The target is a DUF5678 domain-containing protein from Chloroflexota: MMMNRNLVLYEEFVKYLIEQPALAESIPNGATLVFLPEDDPELYAANLELIEQARHDHAQVAAIRVKELVPPTRSRLIEPRLEPLAT

The starting antibody Fv, with its heavy (H:) and light (L:) chains each numbered sequentially, is: VH: QVQLVQSGAEVKKPGASVKVSCKASGYDFTGYNISWVRQAPGQGIEWMGWIITISDIANYAQKVQGRVTMTTDRSTSTAYMDLRSLRSDDTAVYYCARTPIPFKLAGETTDYDIVWGQGTTVTVSS VL: DVVMTQSPLSLPVTLGQPASISCRSSQSLQFGEGDNYLNWFQQRPGQSPRRLIYKASNRASGVPDRFSGSGSGTDFTLKISRVEAEDVGFYYCMQDRGLRSTFGGGTKVEIK

This is the structural model for those sequences.
């Protein structure tokens, strides 16, 4: 359950970094990403515990604060038109 | 044992496409990236891109951006590199490699060793 | 993209003698005051590449200790303390600091 929500954030963040490579330069290769989503307090709290675990394991952690994950709710069709057909 | 086995040699005409496969075995396919490089005859190694195998998110070298698509089939642990609009200077040996994921989620374990496929020769000639 | 420049392009060597290969990057490969994201690869004739060094100075698994890497920022060196016959081939530096990697042009090592 929590892992699925973290995977969504991870995927969206990697897509963001591909489009914003300057931000990627601020994160060392091999870093463990931990997301802190302000719009998901349950996950936020759980992931704070993951930061502590990763630091205890001597992992290099990059904590990513996320204000909002925008839902993918829009149709991808542009101006669909009903074509008149002969009966 | 960790192994990457690539598809066989290809001969293509300019303007065609080629799709090279890279079948992985001996490890958890979704725990690593697959990276692709190429090497033209008598030339150095050129990085083409990588794909995150769990998500199919790919990042490409600028030189091939727009002509290349990297995909995976997780059910067969196979990565693919599709290069379109071939030109004679695309003649090269193409290699896949298992490479560490550049960014990890907490709890993931990644071996830093790189494992290479055997190479696939692609010849583009009229 | 980061440009990687190797020298020399060709390095004739005598068996048992040291060899040294230089690599320069157009941008710093160091993250803060920490690791340098520079790799060295070996490619023997007719074979796939093999990583020798990662993060500038760490030997990859199974790499003999006659190979060593050094350097920081934009200037890096691969050294072979005593060249053996099996060391013939091409050597490449590669940066992986960002999301896009780039290779140096290569150095051919051959026995005199």
């Amino acid at each position: 359950m929590m892992m699925n929500r973290n995977l969504v954030l991870y995927e969206e963040f990697v897509k963001y970094l591909i489009e914003q490579p300057a931000l990627a330069e601020s994160i060392p290769n091999g870093a463990t990403l931990v997301f802190l989503p302000e719009d998901d307090p349950e996950l936020y709290a759980a992931n704070l515990e993951l930061i502590e675990q990763a630091r205890h394991d001597h992992a290099q952690v990059a904590a990513i604060r996320v204000k909002e994950l925008v839902p993918p709710t829009r149709s991808r069709l542009i101006e669909p038109r009903l074509e008149p057909l002969a009966t | 044992q960790v192994q990457l086995v690539q598809s066989g040699a290809e001969v293509k005409k300019p303007g065609a496409s080629v799709k090279v496969s890279c079948k992985a075995s001996g490890y958890d396919f979704t725990g690593y990236n697959i990276s692709w490089v190429r090497q033209a005859p008598g030339q150095g190694i050129e990085w083409m891109g990588w794909i995150i195998t769990i998500s199919d998110i790919a990042n490409y070298a600028q030189k091939v951006q727009g002509r290349v698509t990297m995909t995976t089939d997780r059910s067969t642990s196979t990565a693919y590199m599709d290069l379109r609009s071939l030109r004679s200077d695309d003649t090269a040996v193409y290699y896949c490699a298992r490479t560490p994921i550049p960014f990890k989620l907490a709890g993931e374990t990644t071996d830093y060793d790189i494992v290479w496929g055997q190479g696939t020769t692609v010849t583009v000639s009229s | 993209d980061v440009v990687m420049t190797q020298s020399p392009l060709s390095l004739p060597v005598t068996l048992g003698q040291p060899a040294s290969i230089s690599c320069r990057s157009s941008q710093s490969l160091q993250f803060g005051e920490g690791d340098n994201y520079l790799n060295w690869f070996q490619q023997r004739p007719g074979q796939s590449p093999r990583r020798l060094i990662y993060k500038a100075s760490n030997r990859a698994s199974g790499v003999p200790d006659r190979f060593s890497g050094s350097g920081s920022g934009t200037d890096f060196t691969l050294k072979i303390s005593r060249v053996e016959a099996e060391d013939v081939g091409f050597y490449y530096c590669m940066q992986d600091r960002g999301l896009r990697s780039t290779f140096g042009g290569g150095t051919k090592v051959e026995i005199k």

All structures and binding outcomes described here come from computational prediction, and none has been measured.

The first step is H:Asn59Tyr/L:Arg97Asn. H:Asn59, in CDR-H2, rests against target Ile18, while L:Arg97, in CDR-L3, lies along target Glu25 and hydrogen-bonds to its backbone. In a word, the predicted result is worse. The variant cannot be placed on the target with confidence, so its contacts are unknown and neither change can be singled out. The starting design remains the current lead.

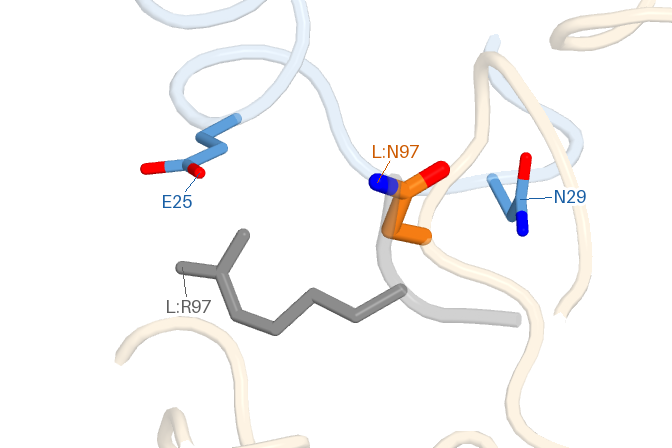
L:Arg97Asn near target Glu25 and Asn29, with the variant overlaid on the earlier pose, the old side chain in gray, the new one in orange and target residues in blue. Each close-up shows one of several predicted models, with close polar atoms joined by dashes; only those that persist from model to model count as bonds in the text.

Next comes L:Gly98Asp/L:Leu99Asn, both in CDR-L3. L:Gly98 only grazes target Asn29, whereas L:Leu99 covers a helical patch formed by target Leu17, Ile18 and Ala24. The mutant is predicted to bind less avidly than the current lead and is set aside. Again no reliable pose emerges, but a polar amide is plausibly a poor partner for three nonpolar side chains.

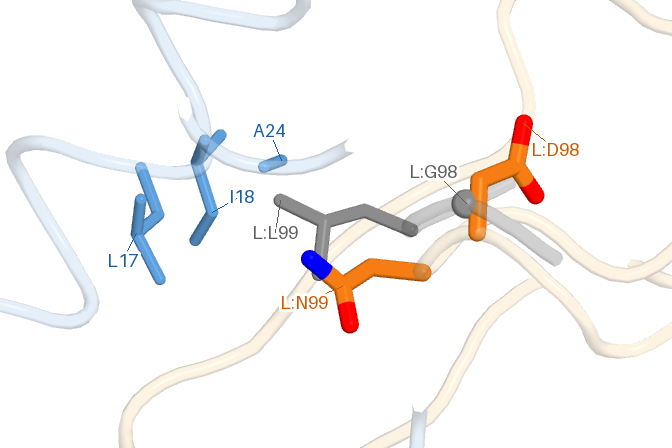
L:Gly98Asp/L:Leu99Asn beside target Leu17, Ile18 and Ala24.

H:Tyr112Pro/L:Leu99Pro alters the same leucine, along with a CDR-H3 tyrosine that has no stable contact with the target. With the current lead as the baseline, the pair lowers predicted affinity and is dropped. H:Pro112 makes no lasting contact either, and L:Pro99 retains only target Ala24. Proline probably lacks the reach to cover Leu17 and Ile18, although either new ring could also distort its loop.

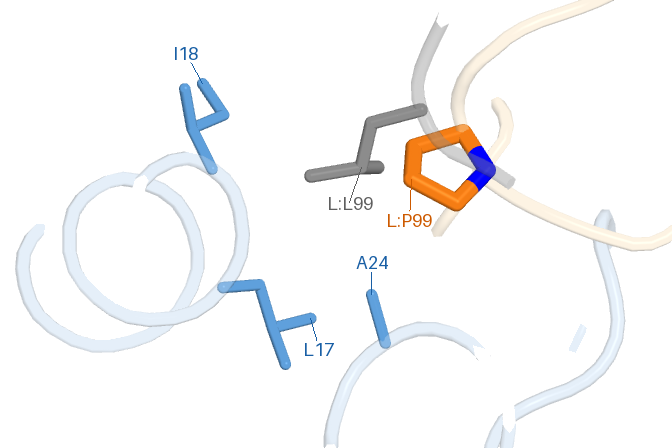
L:Leu99Pro beside target Leu17, Ile18 and Ala24.

In H:Glu108Trp/L:Arg97Val, the CDR-H3 glutamate has no steady partner, and the arginine is the one bonded to the backbone of target Glu25. As a result of the two changes, a great deal of predicted affinity is gained, and this variant becomes the current lead. H:Trp108 settles against Leu7 and Tyr10 on a target helix. L:Val97 still touches Glu25 without the hydrogen bond, and H:Lys104 acquires a bond to the backbone of target Gly30. Burying a broad indole ring against nonpolar surface is the likeliest source of the gain, though this step does not separate the two changes.

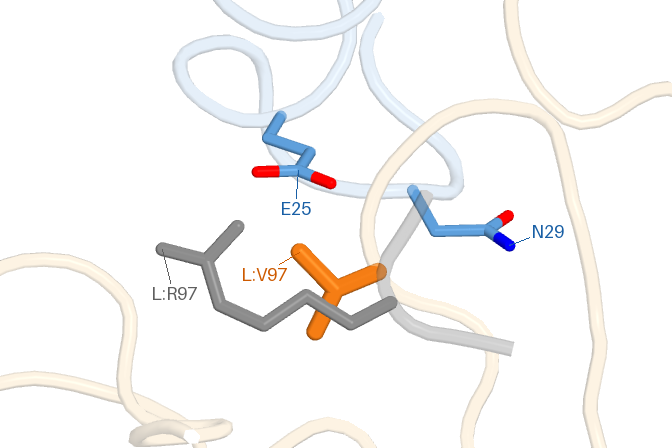
L:Arg97Val beside target Glu25 and Asn29.

H:Trp108Leu/L:Phe31Gln replaces that tryptophan and a CDR-L1 phenylalanine that lies across target Ser26, Ile27 and Pro28. In silico, affinity declines sharply, and the current lead stands. H:Leu108 finds no stable contact, while L:Gln31 keeps Pro28 and bonds to the backbone of target Glu25. H:Ile54 picks up target Leu7, but H:Ile52 loses Tyr10, and the hydrogen bonds from H:Ser55 to Glu11 and H:Lys104 to Gly30 disappear. The new contacts appear too little to replace two aromatic faces.

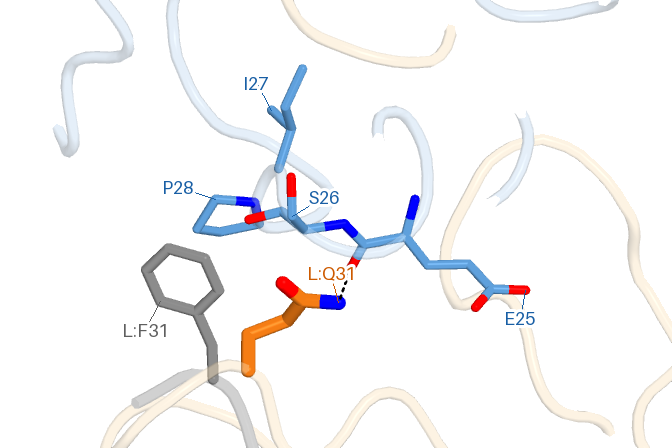
L:Phe31Gln beside target Glu25, Ser26, Ile27 and Pro28.

The following step is H:Asn59Lys/L:Tyr37Gln. The asparagine touches target Ile18, and the CDR-L1 tyrosine now sits against Pro28 and Asn29 in a target loop. The predicted verdict is worse, so neither change is kept. Both new residues retain these partners, and polar contacts even appear: L:Gln37 and L:Lys55 bond to the Asn29 backbone, and L:Arg100 forms a salt bridge with target Glu25. However, H:Ile52 loses target Tyr10 and L:Leu99 loses Ile18. Exposed polar pairings compete with water and may not repay the lost hydrophobic contact.

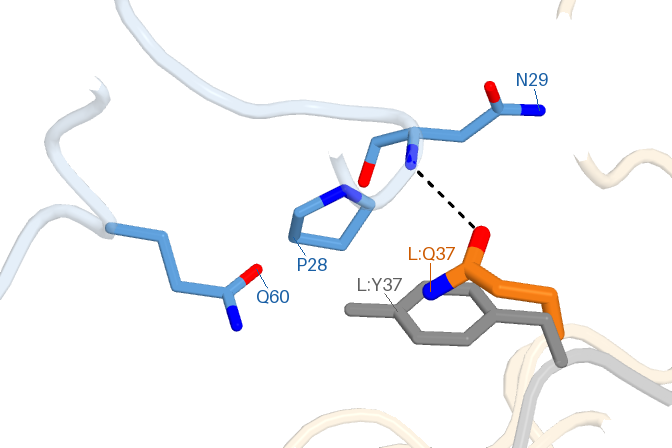
L:Tyr37Gln beside target Pro28, Asn29 and Gln60.

H:Ala106Pro/L:Tyr37Phe combines another change at that tyrosine with one at a CDR-H3 alanine that just brushes target Thr32 and Leu50. The mutant is expected to bind more avidly, and it takes over as the current lead. H:Pro106 makes firmer contact with Thr32 on the target's strand, and L:Phe37 holds Pro28 and Asn29 without a hydroxyl. Proline may both add contact and steady the loop, while phenylalanine preserves the aromatic face, but their shares cannot be separated.

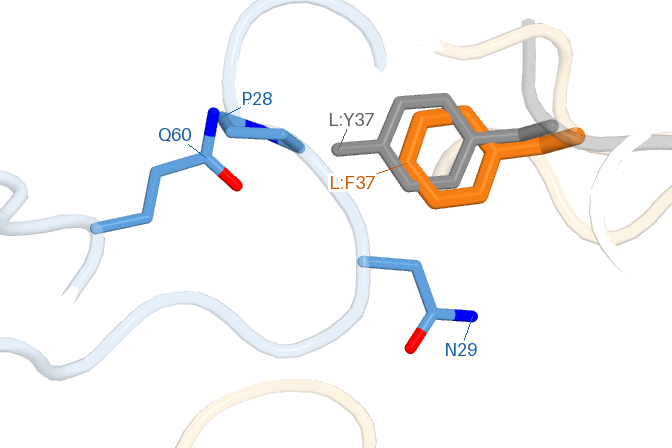
L:Tyr37Phe beside target Pro28, Asn29 and Gln60.

H:Pro102Ile/H:Ile114Val lies wholly in CDR-H3. The proline forms a main-chain hydrogen bond with target Gly30, and the isoleucine has no consistent target contact. Against the current lead, predicted affinity stays near baseline, and the changes are not adopted. H:Ile102 keeps the bond and adds contact with target Asn29, while H:Val114 stays disengaged. H:Phe103 gains side-chain contact with target Tyr10 and L:Gly98 bonds to Asn29, but L:Val97 leaves Glu25. A bond made by the backbone can survive a side-chain swap, which probably explains the tolerance.

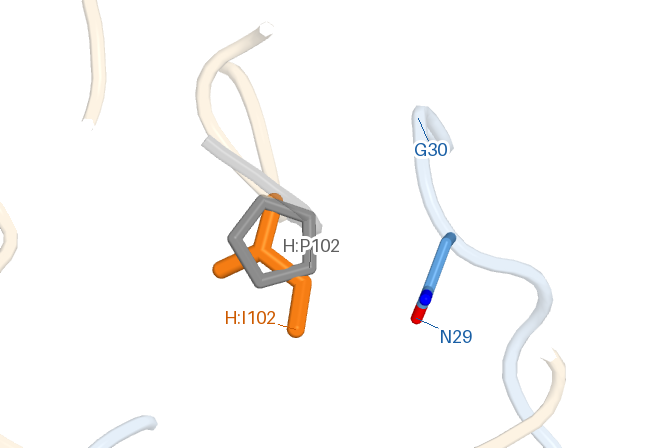
H:Pro102Ile beside target Asn29 and Gly30.

In H:Ile52Met/H:Asp113Ile, the CDR-H2 isoleucine leans on target Tyr10 and Val14, and the CDR-H3 aspartate has no regular partner on the target. Predicted affinity is neither appreciably gained nor lost, leaving the current lead in place. H:Met52 covers the same two residues, and H:Ile113 finds no partner. This part of the helix seems to accept either nonpolar side chain.

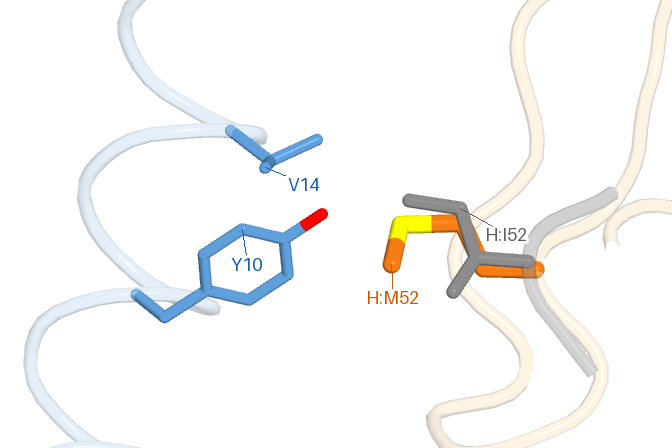
H:Ile52Met beside target Tyr10 and Val14.

H:Ile52Met/H:Ile101Pro repeats the methionine, now with a change at a CDR-H3 isoleucine that only skims target Tyr10. The computed affinity is on par with the current lead, which is retained. H:Met52 again covers Tyr10 and Val14, and H:Pro101 has only marginal contact with Tyr10 and Asn29. H:Lys104 loses its bond to target Gly30 and H:Trp108 loses Leu7, with no evident cost, so these two contacts may not be essential in themselves.

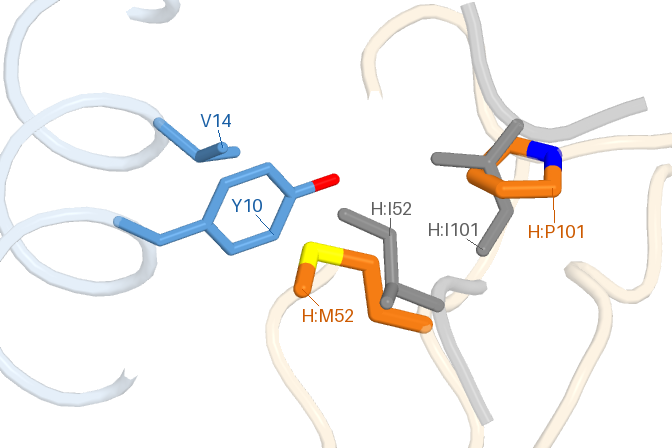
H:Ile52Met/H:Ile101Pro beside target Tyr10 and Val14.

H:Trp108Glu/L:Phe37Tyr restores two starting residues, replacing the rings that touch target Leu7 and Tyr10, and Pro28 and Asn29, respectively. The prediction is far worse, and the reversal is discarded. H:Glu108 makes no steady contact and H:Ile52 loses Tyr10, while L:Tyr37 keeps both partners and bonds to the Asn29 backbone. Because tyrosine was present during the large earlier gain, the missing tryptophan is the likelier cause. Both of its replacements also cost H:Ile52 its contact with Tyr10, suggesting that it helps seat the target helix.

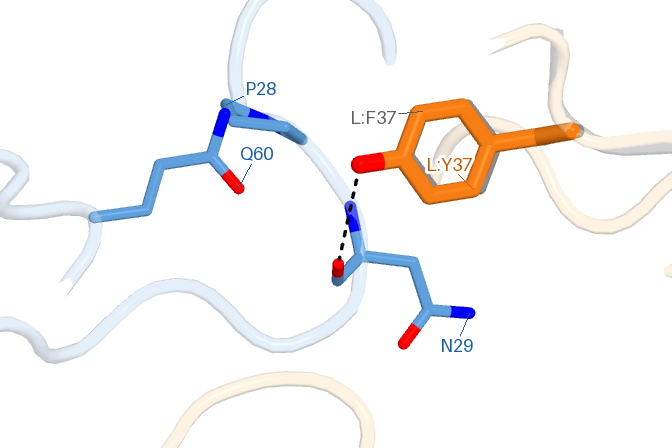
L:Phe37Tyr beside target Pro28, Asn29 and Gln60.

L:Phe37Met/L:Val97Phe changes the ring against target Pro28 and Asn29 and the valine against target Glu25. This mutant should, by prediction, bind less avidly than the current lead, and it is not carried forward. L:Met37 keeps Asn29 but gives up Pro28, while L:Phe97 gains no partner beyond Glu25. Aromatic rings pair well with proline, so the flexible methionine may be the weakness, though added bulk at L:97 could also contribute.

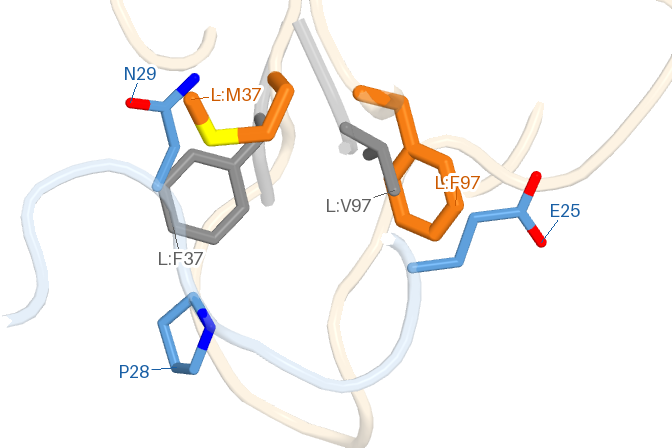
L:Phe37Met/L:Val97Phe beside target Glu25, Pro28 and Asn29.

The next step is H:Lys104Tyr/L:Leu99Asp. The CDR-H3 lysine pairs its backbone with target Ala31 and Leu33 and also bonds to Gly30, while the leucine covers target Leu17, Ile18 and Ala24. Relative to the current lead, the changes greatly lower predicted affinity and are rejected. H:Tyr104 preserves the backbone pairing and rests on Gly30 and Thr32, but loses the Gly30 bond. L:Asp99 scarcely reaches its patch, H:Leu105 loses target Leu7 and L:Val97 loses Glu25, although H:Phe103 gains contact with Tyr10. A charge facing nonpolar surface is probably costly, in keeping with the earlier replacements of L:Leu99.

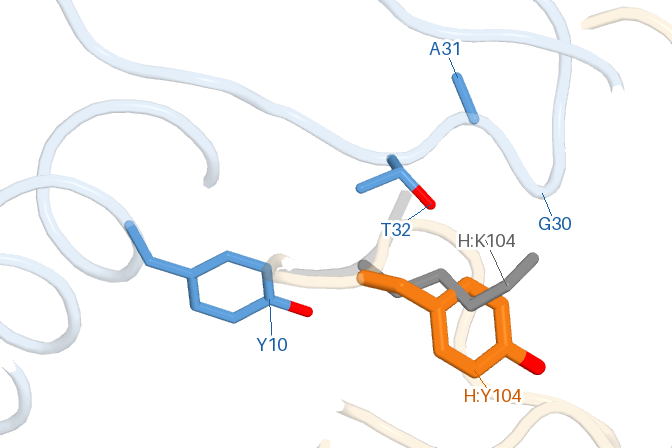
H:Lys104Tyr beside target Tyr10, Gly30, Ala31 and Thr32.

In L:Phe31Leu/L:Gly98Phe, the phenylalanine spans target Ser26, Ile27 and Pro28, and the glycine lies at the fringe of Ala24, Glu25 and Asn29. Predicted affinity is lost, and the current lead is unchanged. L:Leu31 reaches only Pro28, and L:Phe98 takes up contact with Glu25 as L:Val97 gives it up. Like glutamine before it, leucine covers less of this stretch than the flat ring, and the new phenylalanine seems merely to substitute for an existing contact.

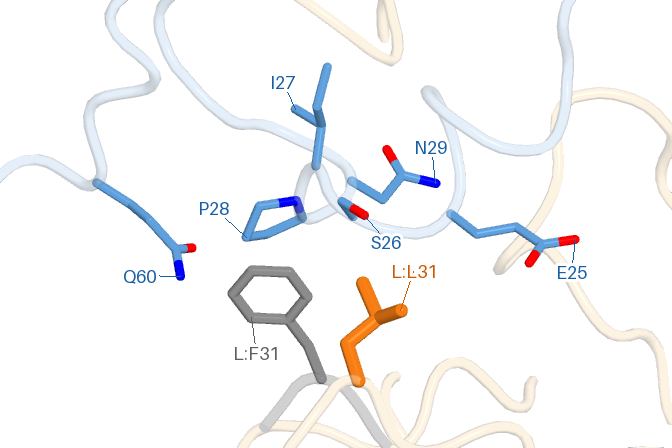
L:Phe31Leu beside target Glu25, Ser26, Ile27, Pro28, Asn29 and Gln60.

H:Leu105Val/L:Asp96Leu changes a CDR-H3 leucine nestled among target Asn6, Leu7, Tyr10 and Phe35, and a CDR-L3 aspartate whose backbone bonds to target Asn29. The modelled affinity falls steeply, and the variant is not kept. L:Leu96 preserves the backbone bond, but H:Val105 touches only Tyr10. H:Pro102 also loses its bond to target Gly30, and L:Phe31 slips off Ser26 and Ile27. Valine is probably too short to bridge the target's helix and strand, though the change at L:96 may also disturb neighboring loops.

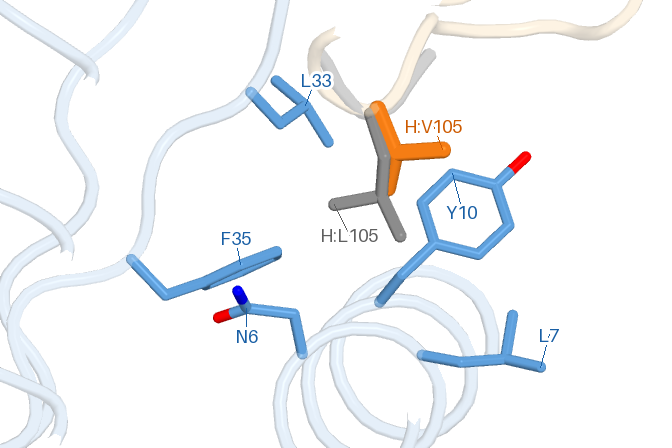
H:Leu105Val beside target Asn6, Leu7, Tyr10, Leu33 and Phe35.

The best design overall carries H:Ala106Pro/H:Glu108Trp/L:Tyr37Phe/L:Arg97Val. It has a confidently modelled interface and is predicted to bind far better than the starting antibody: VH: QVQLVQSGAEVKKPGASVKVSCKASGYDFTGYNISWVRQAPGQGIEWMGWIITISDIANYAQKVQGRVTMTTDRSTSTAYMDLRSLRSDDTAVYYCARTPIPFKLPGWTTDYDIVWGQGTTVTVSS VL: DVVMTQSPLSLPVTLGQPASISCRSSQSLQFGEGDNFLNWFQQRPGQSPRRLIYKASNRASGVPDRFSGSGSGTDFTLKISRVEAEDVGFYYCMQDVGLRSTFGGGTKVEIK

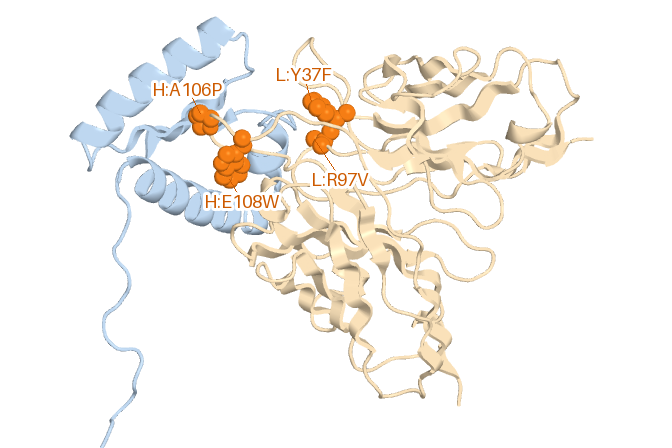
The final complex, with the target in pale blue, the binder in pale orange and side chains that differ from the start as orange spheres.

The predictions favor a binder whose CDR-H3 backbone, at H:102 and H:104, pairs with target Gly30, Ala31 and Leu33, with substantial hydrophobic side chains around it. These are H:Phe103 against target Leu17, Ile27 and Leu33, a full-length leucine at H:105 between Tyr10 and Phe35, and tryptophan at H:108 over Leu7 and Tyr10. Proline suits H:106 beside target Thr32, and either isoleucine or methionine serves at H:52 against Tyr10 and Val14. On the light chain, they favor phenylalanines at L:31 and L:37 around target Pro28, a compact valine at L:97 beside Glu25, and leucine at L:99 on Leu17, Ile18 and Ala24.

Since every change came paired with another, these preferences are inferences. They argue against shortening the hydrophobic anchors, placing polar or charged groups at L:99, and trading aromatic coverage for extra hydrogen bonds. Changes at positions that do not engage the target, such as H:113 and H:114, bring no predicted benefit.